The surface that the binder covers is mixed in character: a helix studded with arginine and lysine, which also offers a leucine and a tryptophan, lies beside the edge of a strand and the loop that ends the chain. It belongs to the UPF0102 protein U2P91_02715 from Eubacteriales, and the binder is a nanobody, which reaches it with three loops, CDR1, CDR2 and CDR3. All structures and outcomes here are computed, not measured, so real binding could turn out differently.

Target sequence: MKTHNLKKGKAGEALAVTFLENINHRICQMNYKKPSGEIDLITQDGDTLVFVEVKYRKNLDYGYPREAVNRAKQKRIAKTALWYLKEKQLDDVSVRFDVIEIYYGLDGEQVINHFENAFSF
Starting binder sequence: QVQLVESGGGLVQPGGSLRLSCAASGFTLDDYLMSWVRQAPGEGFEWVSSIFDDEPFHDGDSAKGRFTTSRDDAKNTLYLQMSNLQPEDTGVYYCATRNLGARRRDRPSWGQGTQVTVSS

Predicted starting complex, target first:
């Protein structure tokens, strides 16, 4: 273990980073904030810039543990992503919005679900 | 039926102004990244200005702050205010939805365009 100061929310983001790096994403930025909103992780997957929302939940959820990112939050994430593209002068790039959901299963096993292209505009 | 219809183009002298309109039907503008794109004679397409939700974004440096995109949600209409027009602004201007994220198959791509000619 290399990091000692992560809170539970930060622990979820660290798990998402490890998961994404294992599938060849490069981490570009974490916790990008603007008045429009916040993006938990920004990564590069090949030629695609990926804006990632990380959700951390307890293992007591049944059925579909993923709560949908509602359209209002999707718009806040998208506006914030557009600000990132403007600030970095990234014209004409492919973008994607992903969700990573993290929870513990009934046996205490850590589960990470990655939903590619979870929403778009 | 989903449609985008541009209007407001015409002939204008250098230094002049025009306001283009794009009437949308069959969907609401506020849920899309909306853009103006132009094609000069013999050239490729160039993104000039965009708006998402309540925030406009300028694309590229060719407009140089002279073009502003706005939206009237009550009329479901997108506008492009163009000022200090120059001959190099001549072209066909289209209103379009622009992909933000994965491609959506249920949205219109582009309107038919409106001609803008800037000439002495």
């Amino acid at each position: 273990m290399k990091t000692h100061n992560l809170k539970k929310g930060k622990a979820g983001e660290a798990l998402a980073v490890t998961f994404l790096e294992n599938i060849n994403h490069r981490i570009c930025q974490m916790n990008y904030k603007k008045p429009s909103g916040e993006i938990d992780l920004i990564t590069q997957d090949g030629d695609t810039l990926v804006f990632v929302e990380v959700k951390y939940r307890k293992n007591l959820d049944y059925g579909y543990p993923r709560e949908a990112v509602n359209r209002a939050k999707q718009k806040r994430i998208a506006k914030t992503a557009l600000w990132y593209l403007k600030e970095k002068q990234l014209d004409d790039v492919s973008v994607r919005f992903d969700v990573i959901e993290i929870y513990y299963g009934l046996d205490g096993e850590q589960v990470i679900n990655h939903f590619e292209n979870a929403f778009s505009f | 039926q989903v449609q985008l219809v541009e209007s407001g183009g015409g002939l204008v002298q250098p230094g002049g102004s025009l306001r283009l309109s794009c009437a949308a039907s069959g969907f609401t503008l506020d849920d899309y990244l909306m853009s103006w794109v132009r094609q000069a004679p013999g050239e490729g397409f160039e993104w000039v200005s965009s708006i998402f939700d309540d925030e406009p974004f300028h694309d590229g440096d060719s407009a140089k702050g002279r073009f502003t995109t706005s939206r009237d949600d009550a009329k479901n209409t997108l506008y492009l205010q163009m000022s200090n027009l120059q001959p190099e602004d001549t072209g066909v201007y289209y209103c379009a939805t622009r992909n933000l994220g994965a491609r959506r198959r249920d949205r219109p791509s582009w309107g038919q365009g409106t001609q803008v000619t800037v000439s002495s």

Residues are numbered sequentially along each chain, not by an antibody scheme. In the starting model, the binder's acids faced the target's basic helix: Asp31 paired with Arg71 and Lys75, and Asp53 and Asp54 with Lys79. Binder Phe52 lay across Lys75, Ala78, Lys79, Leu82 and Phe121, while Leu33, Phe57 and Leu100 also met Leu82. Glu55 hydrogen-bonded to Trp83. In CDR3, Leu100 and Ala102 made backbone hydrogen bonds to Phe121 and Ser120, and the side chain of Arg107 bonded to the backbone of Phe121.

The first design carried D31L + L33E, both in CDR1. If these replacements were made, binding to the target was predicted to be much poorer, so the parent sequence stayed unchanged. Asp31 had formed salt bridges with the target's Arg71 and Lys75, and Leu33 had rested on Leu82. The variant could not be placed reliably, so its new contacts are unknown. The swap probably put a greasy side chain before basic residues and a charge before a greasy one, though the two effects cannot be separated.

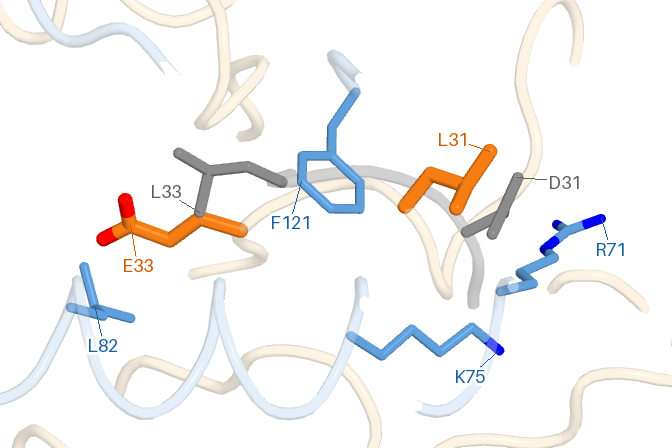
Close-up of D31L + L33E, with the old side chains gray, the new ones orange, and target residues Arg71, Lys75, Leu82 and Phe121 blue. The close-ups each come from a single predicted structure, whose polar contacts are dashed; the text follows the consensus of the predictions, so the two can differ.

The next design spread D30E + F57L + L100I over the three loops. When introduced into this binder, the trio was predicted to impair binding, and it was dropped. Yet the modelled contacts looked sound: Glu30 exchanged a backbone hydrogen bond to Lys75 for a salt bridge with it, Leu57 touched Trp83 as well as Leu82, and Ile100 kept all the contacts of Leu100. The contacts therefore do not explain the decline, and no single replacement can be blamed.

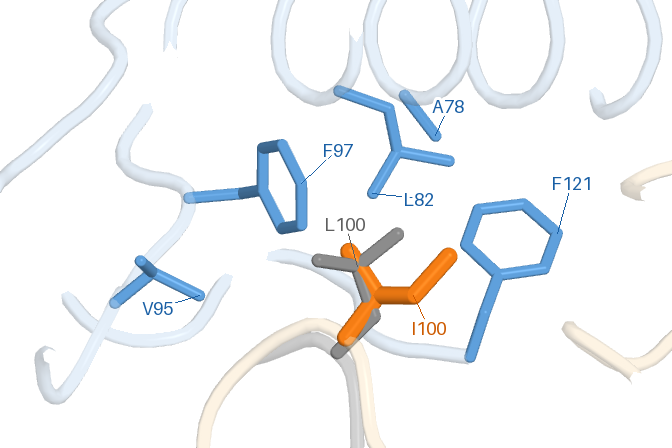
Close-up of L100I beside target residues Ala78, Leu82, Val95, Phe97 and Phe121.

D30E returned in another combination, D30E + G101P + R107P. When it was introduced into the parent sequence, predicted binding declined sharply, and the parent was kept. Asp30 had given a backbone hydrogen bond to Lys75, Gly101 had only brushed the strand and Ser120, and the side chain of Arg107 had bonded to the backbone of Phe121. No trustworthy placement emerged for the variant. Proline cannot replace arginine's side-chain hydrogen bond, which may be part of the loss, but three changes came at once.

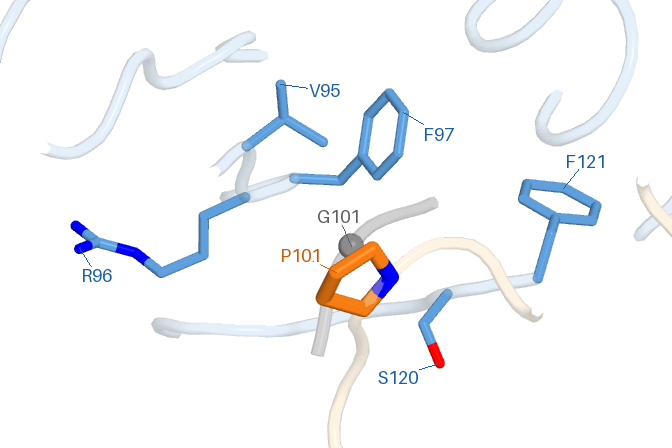
Close-up of G101P, with the variant laid onto the earlier design's pose, near target residues Val95, Arg96, Phe97, Ser120 and Phe121.

R107E + P108Y then altered the end of CDR3. Predicted affinity stood below that of the parent sequence, which was retained. Glu107 lost the hydrogen bond to the backbone of Phe121 and found no lasting partner, while position 108 was free of the target before and after. Arg105 of the binder gained a salt bridge with the target's Asp92, evidently without making up the difference. The lost arginine bond is a plausible cause, not a proven one.

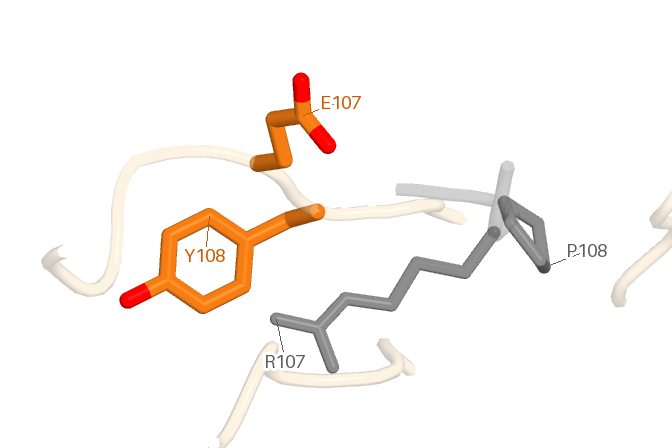
Close-up of R107E + P108Y, with the old binder laid onto the new pose and no target residue close enough to be drawn.

A change was made to the middle of CDR3: L100V + A102I. The predicted outcome for binding was a decline, and neither replacement was kept. Leu100 had packed against Leu82, Phe97 and Phe121; Ala102 had nestled against Asn117 with a backbone hydrogen bond to Ser120. The new pose was too uncertain to read. Isoleucine is much larger than alanine and may have been hard to fit beside Asn117, but the pair was not tested apart.

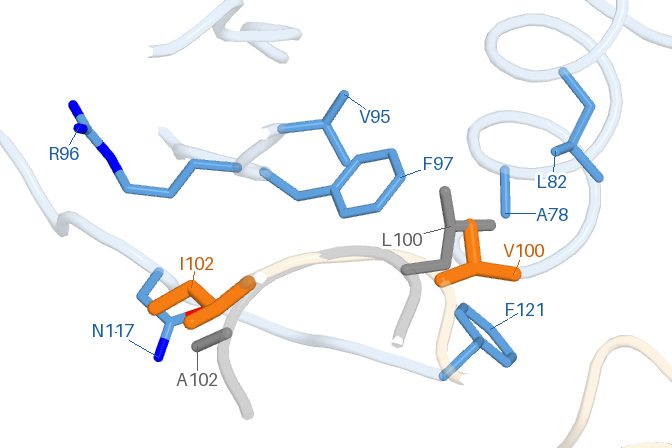
Close-up of L100V + A102I near target residues Ala78, Leu82, Val95, Arg96, Phe97, Asn117 and Phe121.

F52Q was a single replacement in CDR2. With it in place, the binder was predicted to underperform the parent sequence by a wide margin, so Phe52 stayed. The phenylalanine had covered Lys75, Ala78, Lys79, Leu82 and Phe121, and the glutamine variant had no dependable pose. Here the cause can be assigned to one position: a polar, non-aromatic side chain probably cannot replace the broad greasy contact that phenylalanine made.

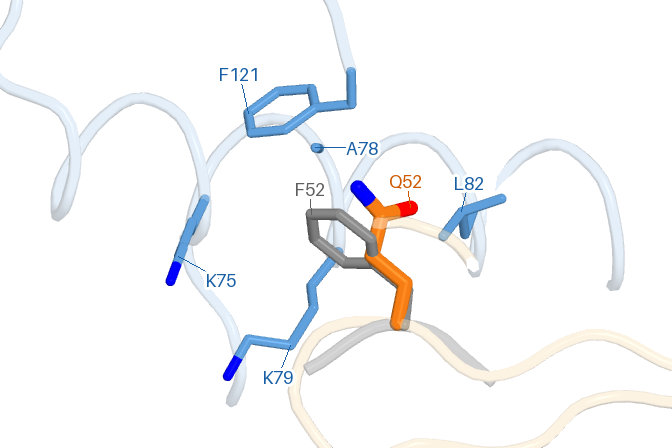
Close-up of F52Q, with the variant laid onto the earlier design's pose, near target residues Lys75, Ala78, Lys79, Leu82 and Phe121.

N99T changed one polar CDR3 residue for another. If it was made, binding was predicted to be comparable, and the parent sequence kept its asparagine. Both side chains only grazed the target's Phe121. Neighbouring Leu100 lost its packing on Phe121, with no visible effect on the prediction. The likeliest reading is that position 99 sat too far out for this modest swap to matter.

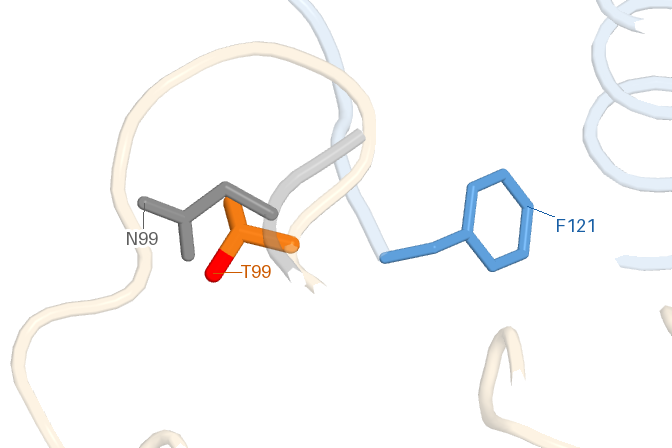
Close-up of N99T beside target residue Phe121.

P56V + L100V joined a CDR2 change to one in CDR3. When introduced into this binder, the pair was predicted to improve binding, and both replacements were carried into the new parent sequence. Val100 kept the packing of Leu100 on Leu82, Phe97 and Phe121, along with its backbone hydrogen bond to Phe121. Position 56 had no lasting contact with the target in either form. The contacts do not account for the gain, nor show which replacement brought it.

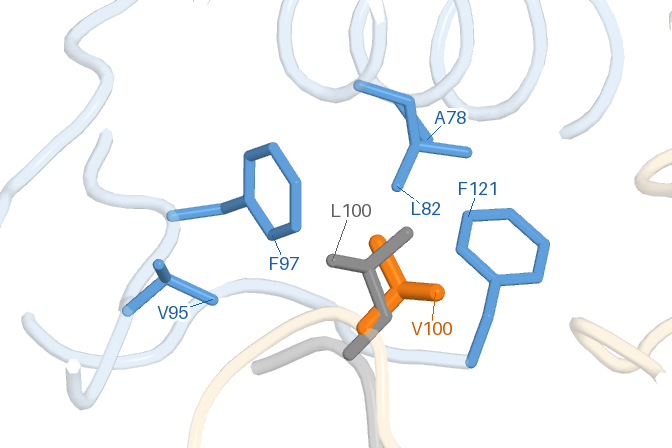
Close-up of L100V near target residues Ala78, Leu82, Val95, Phe97 and Phe121.

A102G + R103G put two glycines in CDR3. When they were introduced into the parent sequence, predicted binding held steady, and they were not adopted. Ala102 had made only light contact with Val95, Asn117 and Ser120; Gly102 formed a backbone-to-backbone hydrogen bond with Val95. Arg103 had no steady contact, and Gly103 merely skimmed Val95. Glycine's small size may have let the loop approach the strand, but the extra bond did not shift the prediction.

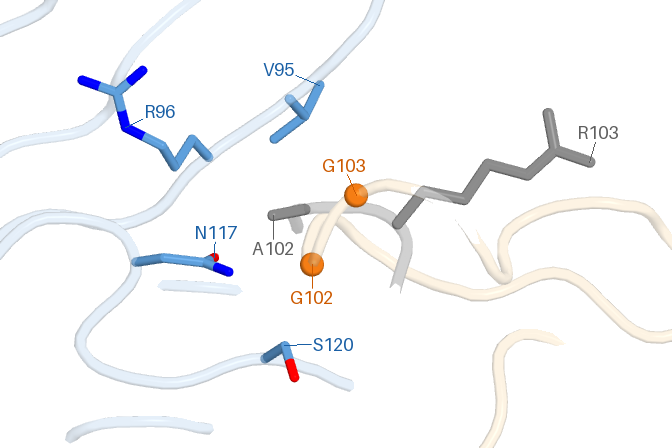
Close-up of A102G + R103G near target residues Val95, Arg96, Asn117 and Ser120.

D30K + F52Q + R104S touched all three loops. Predicted affinity stood far below that of the parent sequence, which was left as it was. Asp30 had bonded to Lys75 through its backbone, Phe52 had held its broad greasy contact, and Arg104 had only grazed Ser120. The variant again lacked a reliable pose. Losing Phe52 is the likeliest contributor, since F52Q alone had been predicted to do great harm in an earlier parent, but the other two changes may have added to it.

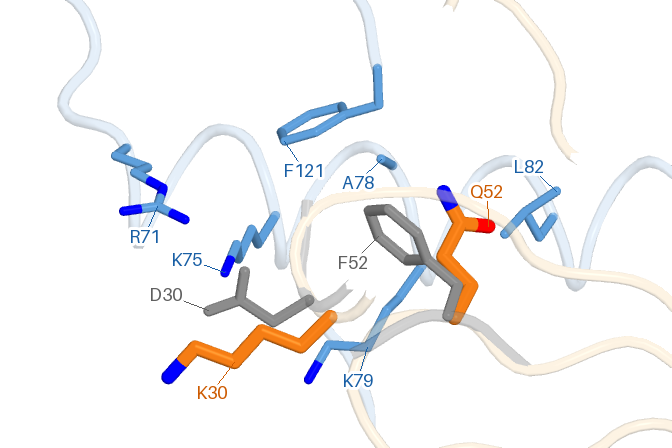
Close-up of F52Q + D30K, with the variant laid onto the earlier design's pose, near target residues Arg71, Lys75, Ala78, Lys79, Leu82 and Phe121.

A change was made to the binder in CDR3: A102G + R103G + D106P. The predicted outcome for binding was an improvement, and all three entered the parent sequence. Gly102 and Gly103 made backbone hydrogen bonds to Val95, and Gly103 and Arg104 to Ser94. Pro106 rested on Asp92, and Asp59 paired with Lys86, while Val100 let go of Phe121. The glycines alone had left this same parent level, so adding D106P made the difference in their presence. Removing a negative charge near the target's Asp92 may have helped.

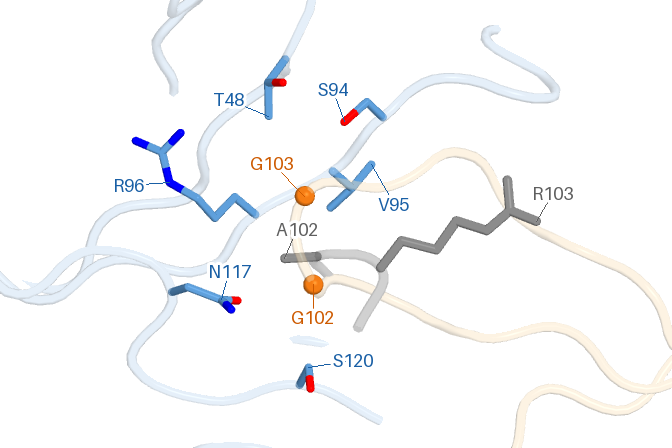
Close-up of A102G + R103G near target residues Thr48, Ser94, Val95, Arg96, Asn117 and Ser120.

The next design combined L33F + V100L + P106Y. With these in place, the binder was predicted to underperform the parent sequence badly, and none was kept. Phe33 still packed on Leu82, and Leu100 even added Ala78. Tyr106 gained a backbone hydrogen bond with Val93 but gave up the proline's packing on Asp92, and the backbone bonds from Gly103 and Arg104 to Ser94 vanished. Tyrosine's bulk may have disturbed this part of the loop, though the trio leaves that unproven.

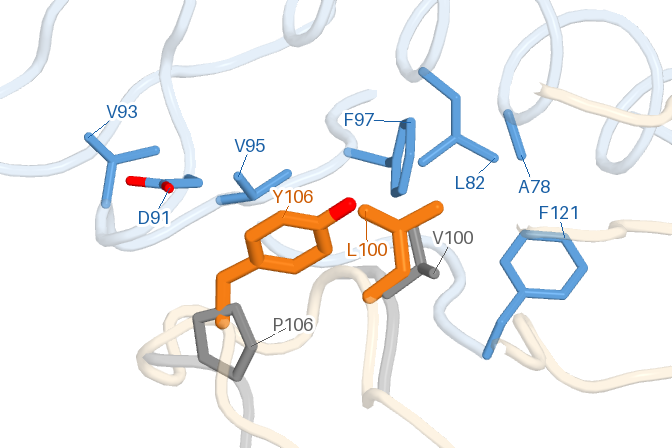
Close-up of V100L + P106Y near target residues Ala78, Leu82, Asp91, Val93, Val95, Phe97 and Phe121.

Y32A trimmed a CDR1 side chain. If it was made, binding was predicted to be better, and Ala32 joined the parent sequence. Neither tyrosine nor alanine had a steady contact with the target. The changes appeared elsewhere: the backbone of Asp30 hydrogen-bonded to Lys75, and Arg105 formed a salt bridge with Asp92. The benefit was thus probably indirect, with the smaller residue allowing its neighbours to settle differently.

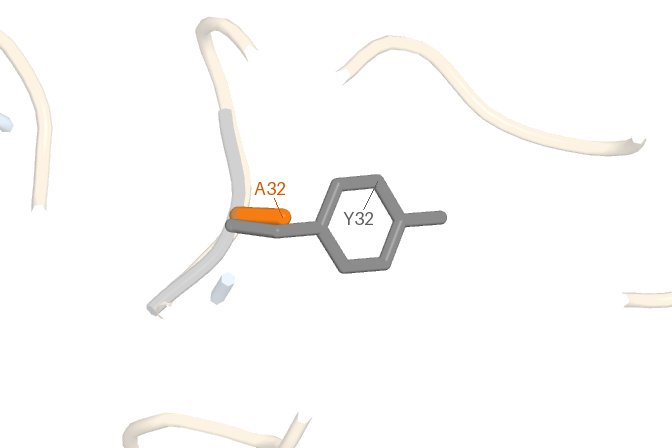
Close-up of Y32A, with no target residue close enough to be drawn.

D31H + D54E + N99Y followed. When introduced into this binder, the trio was predicted to impair binding severely, and the parent sequence stood. His31 only brushed Arg71 and Phe121 where Asp31 had made salt bridges, and Glu54 lost the pairing with Lys79. Tyr99 gained little. Arg98 reached the backbone of Asp91, but backbone bonds from Asp30 and Gly102 and the packing of Pro106 disappeared. Histidine lacks aspartate's negative charge, a likely part of the loss, though not separable from the rest.

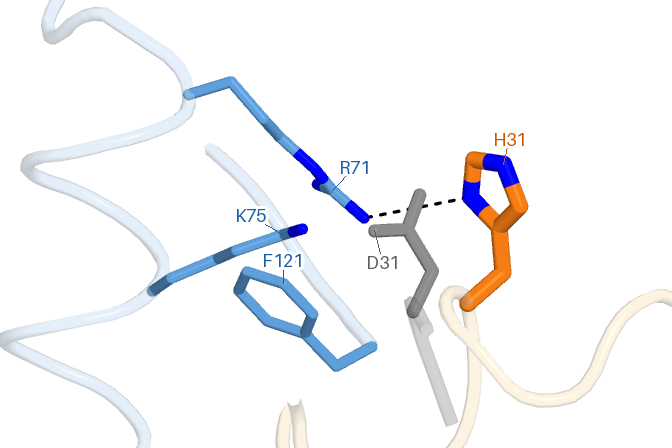
Close-up of D31H near target residues Arg71, Lys75 and Phe121.

D53E + E55F + V100I came next. When it was introduced into the parent sequence, predicted binding declined, and the trio was set aside. Glu53 preserved the salt bridges with Lys75 and Lys79. Phe55 packed on Lys79, Leu82 and Trp83 but lost the hydrogen bond that Glu55 had made to Trp83. Ile100 exchanged Leu82 for Phe121. The missing hydrogen bond, which a phenylalanine side chain cannot supply, may have mattered, but the test does not isolate it.

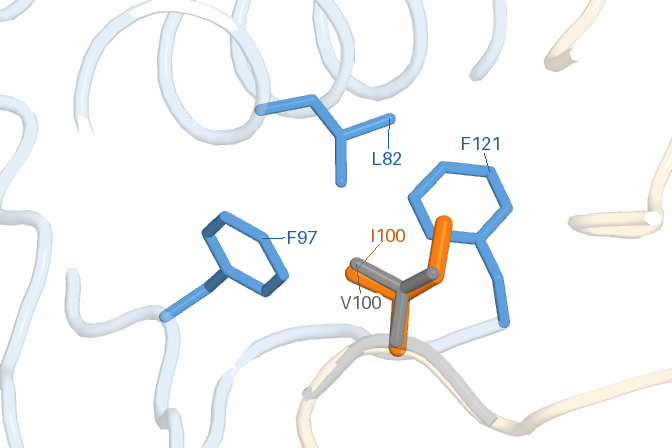
Close-up of V100I near target residues Leu82, Phe97 and Phe121.

G102L + G103Q refilled the two glycine positions. Predicted affinity stood far below that of the parent sequence, and both glycines remained. Leu102 kept its backbone bond with Val95 and packed on Arg96 and Asn117, but lost a backbone bond to Asn117; Gln103 lost its bond with Val95. Val100, Arg105 and Pro106 each gave up packing as well. Larger side chains probably crowded the loop against the strand.

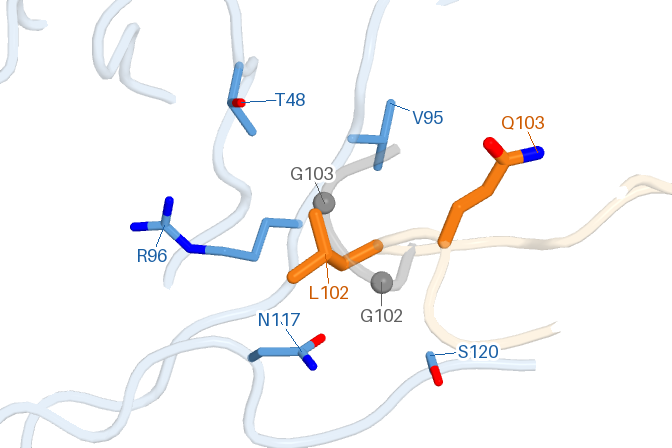
Close-up of G102L + G103Q near target residues Thr48, Val95, Arg96, Asn117 and Ser120.

A change was made to the binder near the end of CDR3: P108D. The predicted outcome for binding was no change, and Pro108 was kept. Neither residue held a steady contact with the target. Arg98 gained a side-chain hydrogen bond to the backbone of Asp91, yet the prediction did not move. With position 108 clear of the target, a new charge there probably had little to act on.

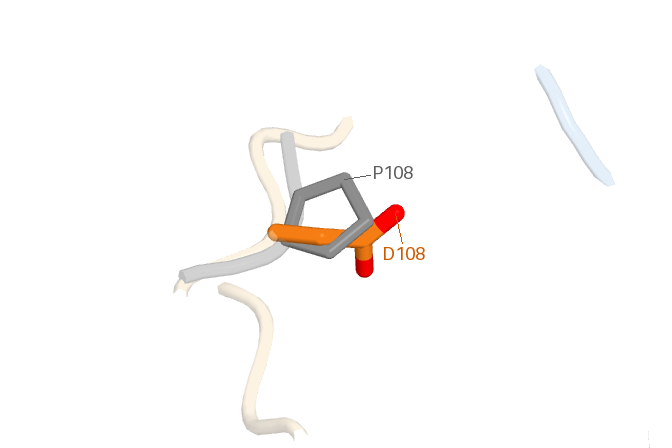
Close-up of P108D, with no target residue close enough to be drawn.

The best design overall was therefore the parent sequence left by Y32A, which also carries P56V, L100V, A102G, R103G and D106P. It was predicted to bind far better than the starting binder.

Final binder sequence: QVQLVESGGGLVQPGGSLRLSCAASGFTLDDALMSWVRQAPGEGFEWVSSIFDDEVFHDGDSAKGRFTTSRDDAKNTLYLQMSNLQPEDTGVYYCATRNVGGGRRPRPSWGQGTQVTVSS

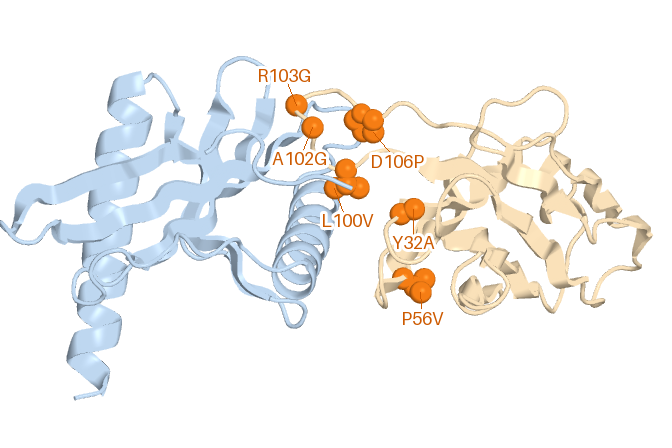
The whole final complex, with the target pale blue, the binder pale orange, and the side chains that differ from the start shown as orange spheres.

What this target wants, so far as the predictions favor anything, is first a set of acids facing its basic helix. Asp31 serves Arg71 and Lys75, Asp53 serves Lys75 and Lys79, Asp54 serves Lys79, and Asp59 serves Lys86. Both replacements that removed the charge at 31 belonged to designs with large predicted losses, although other changes came with them. Glu55 is worth keeping for its bond to Trp83, with similar caution.

Phe52 has the clearest support: position 52 favors a large, greasy aromatic, and polar glutamine should be avoided. Leu33 and Phe57 complement it around Leu82. Position 100 accepts greasy side chains in contact, and the best design holds valine, but its replacements always came in company, with mixed results.

Along the strand, small residues at 102 and 103 are favored. Glycine there allows close backbone bonding to Val95, while bulkier side chains accompanied predicted losses. Near Asp92, Arg105 supplies a matching positive charge and Pro106 an uncharged contact; tyrosine at 106 appeared only in a failing trio. Finally, a residue without contacts can still matter, as Y32A suggests, and an added contact does not guarantee a better prediction.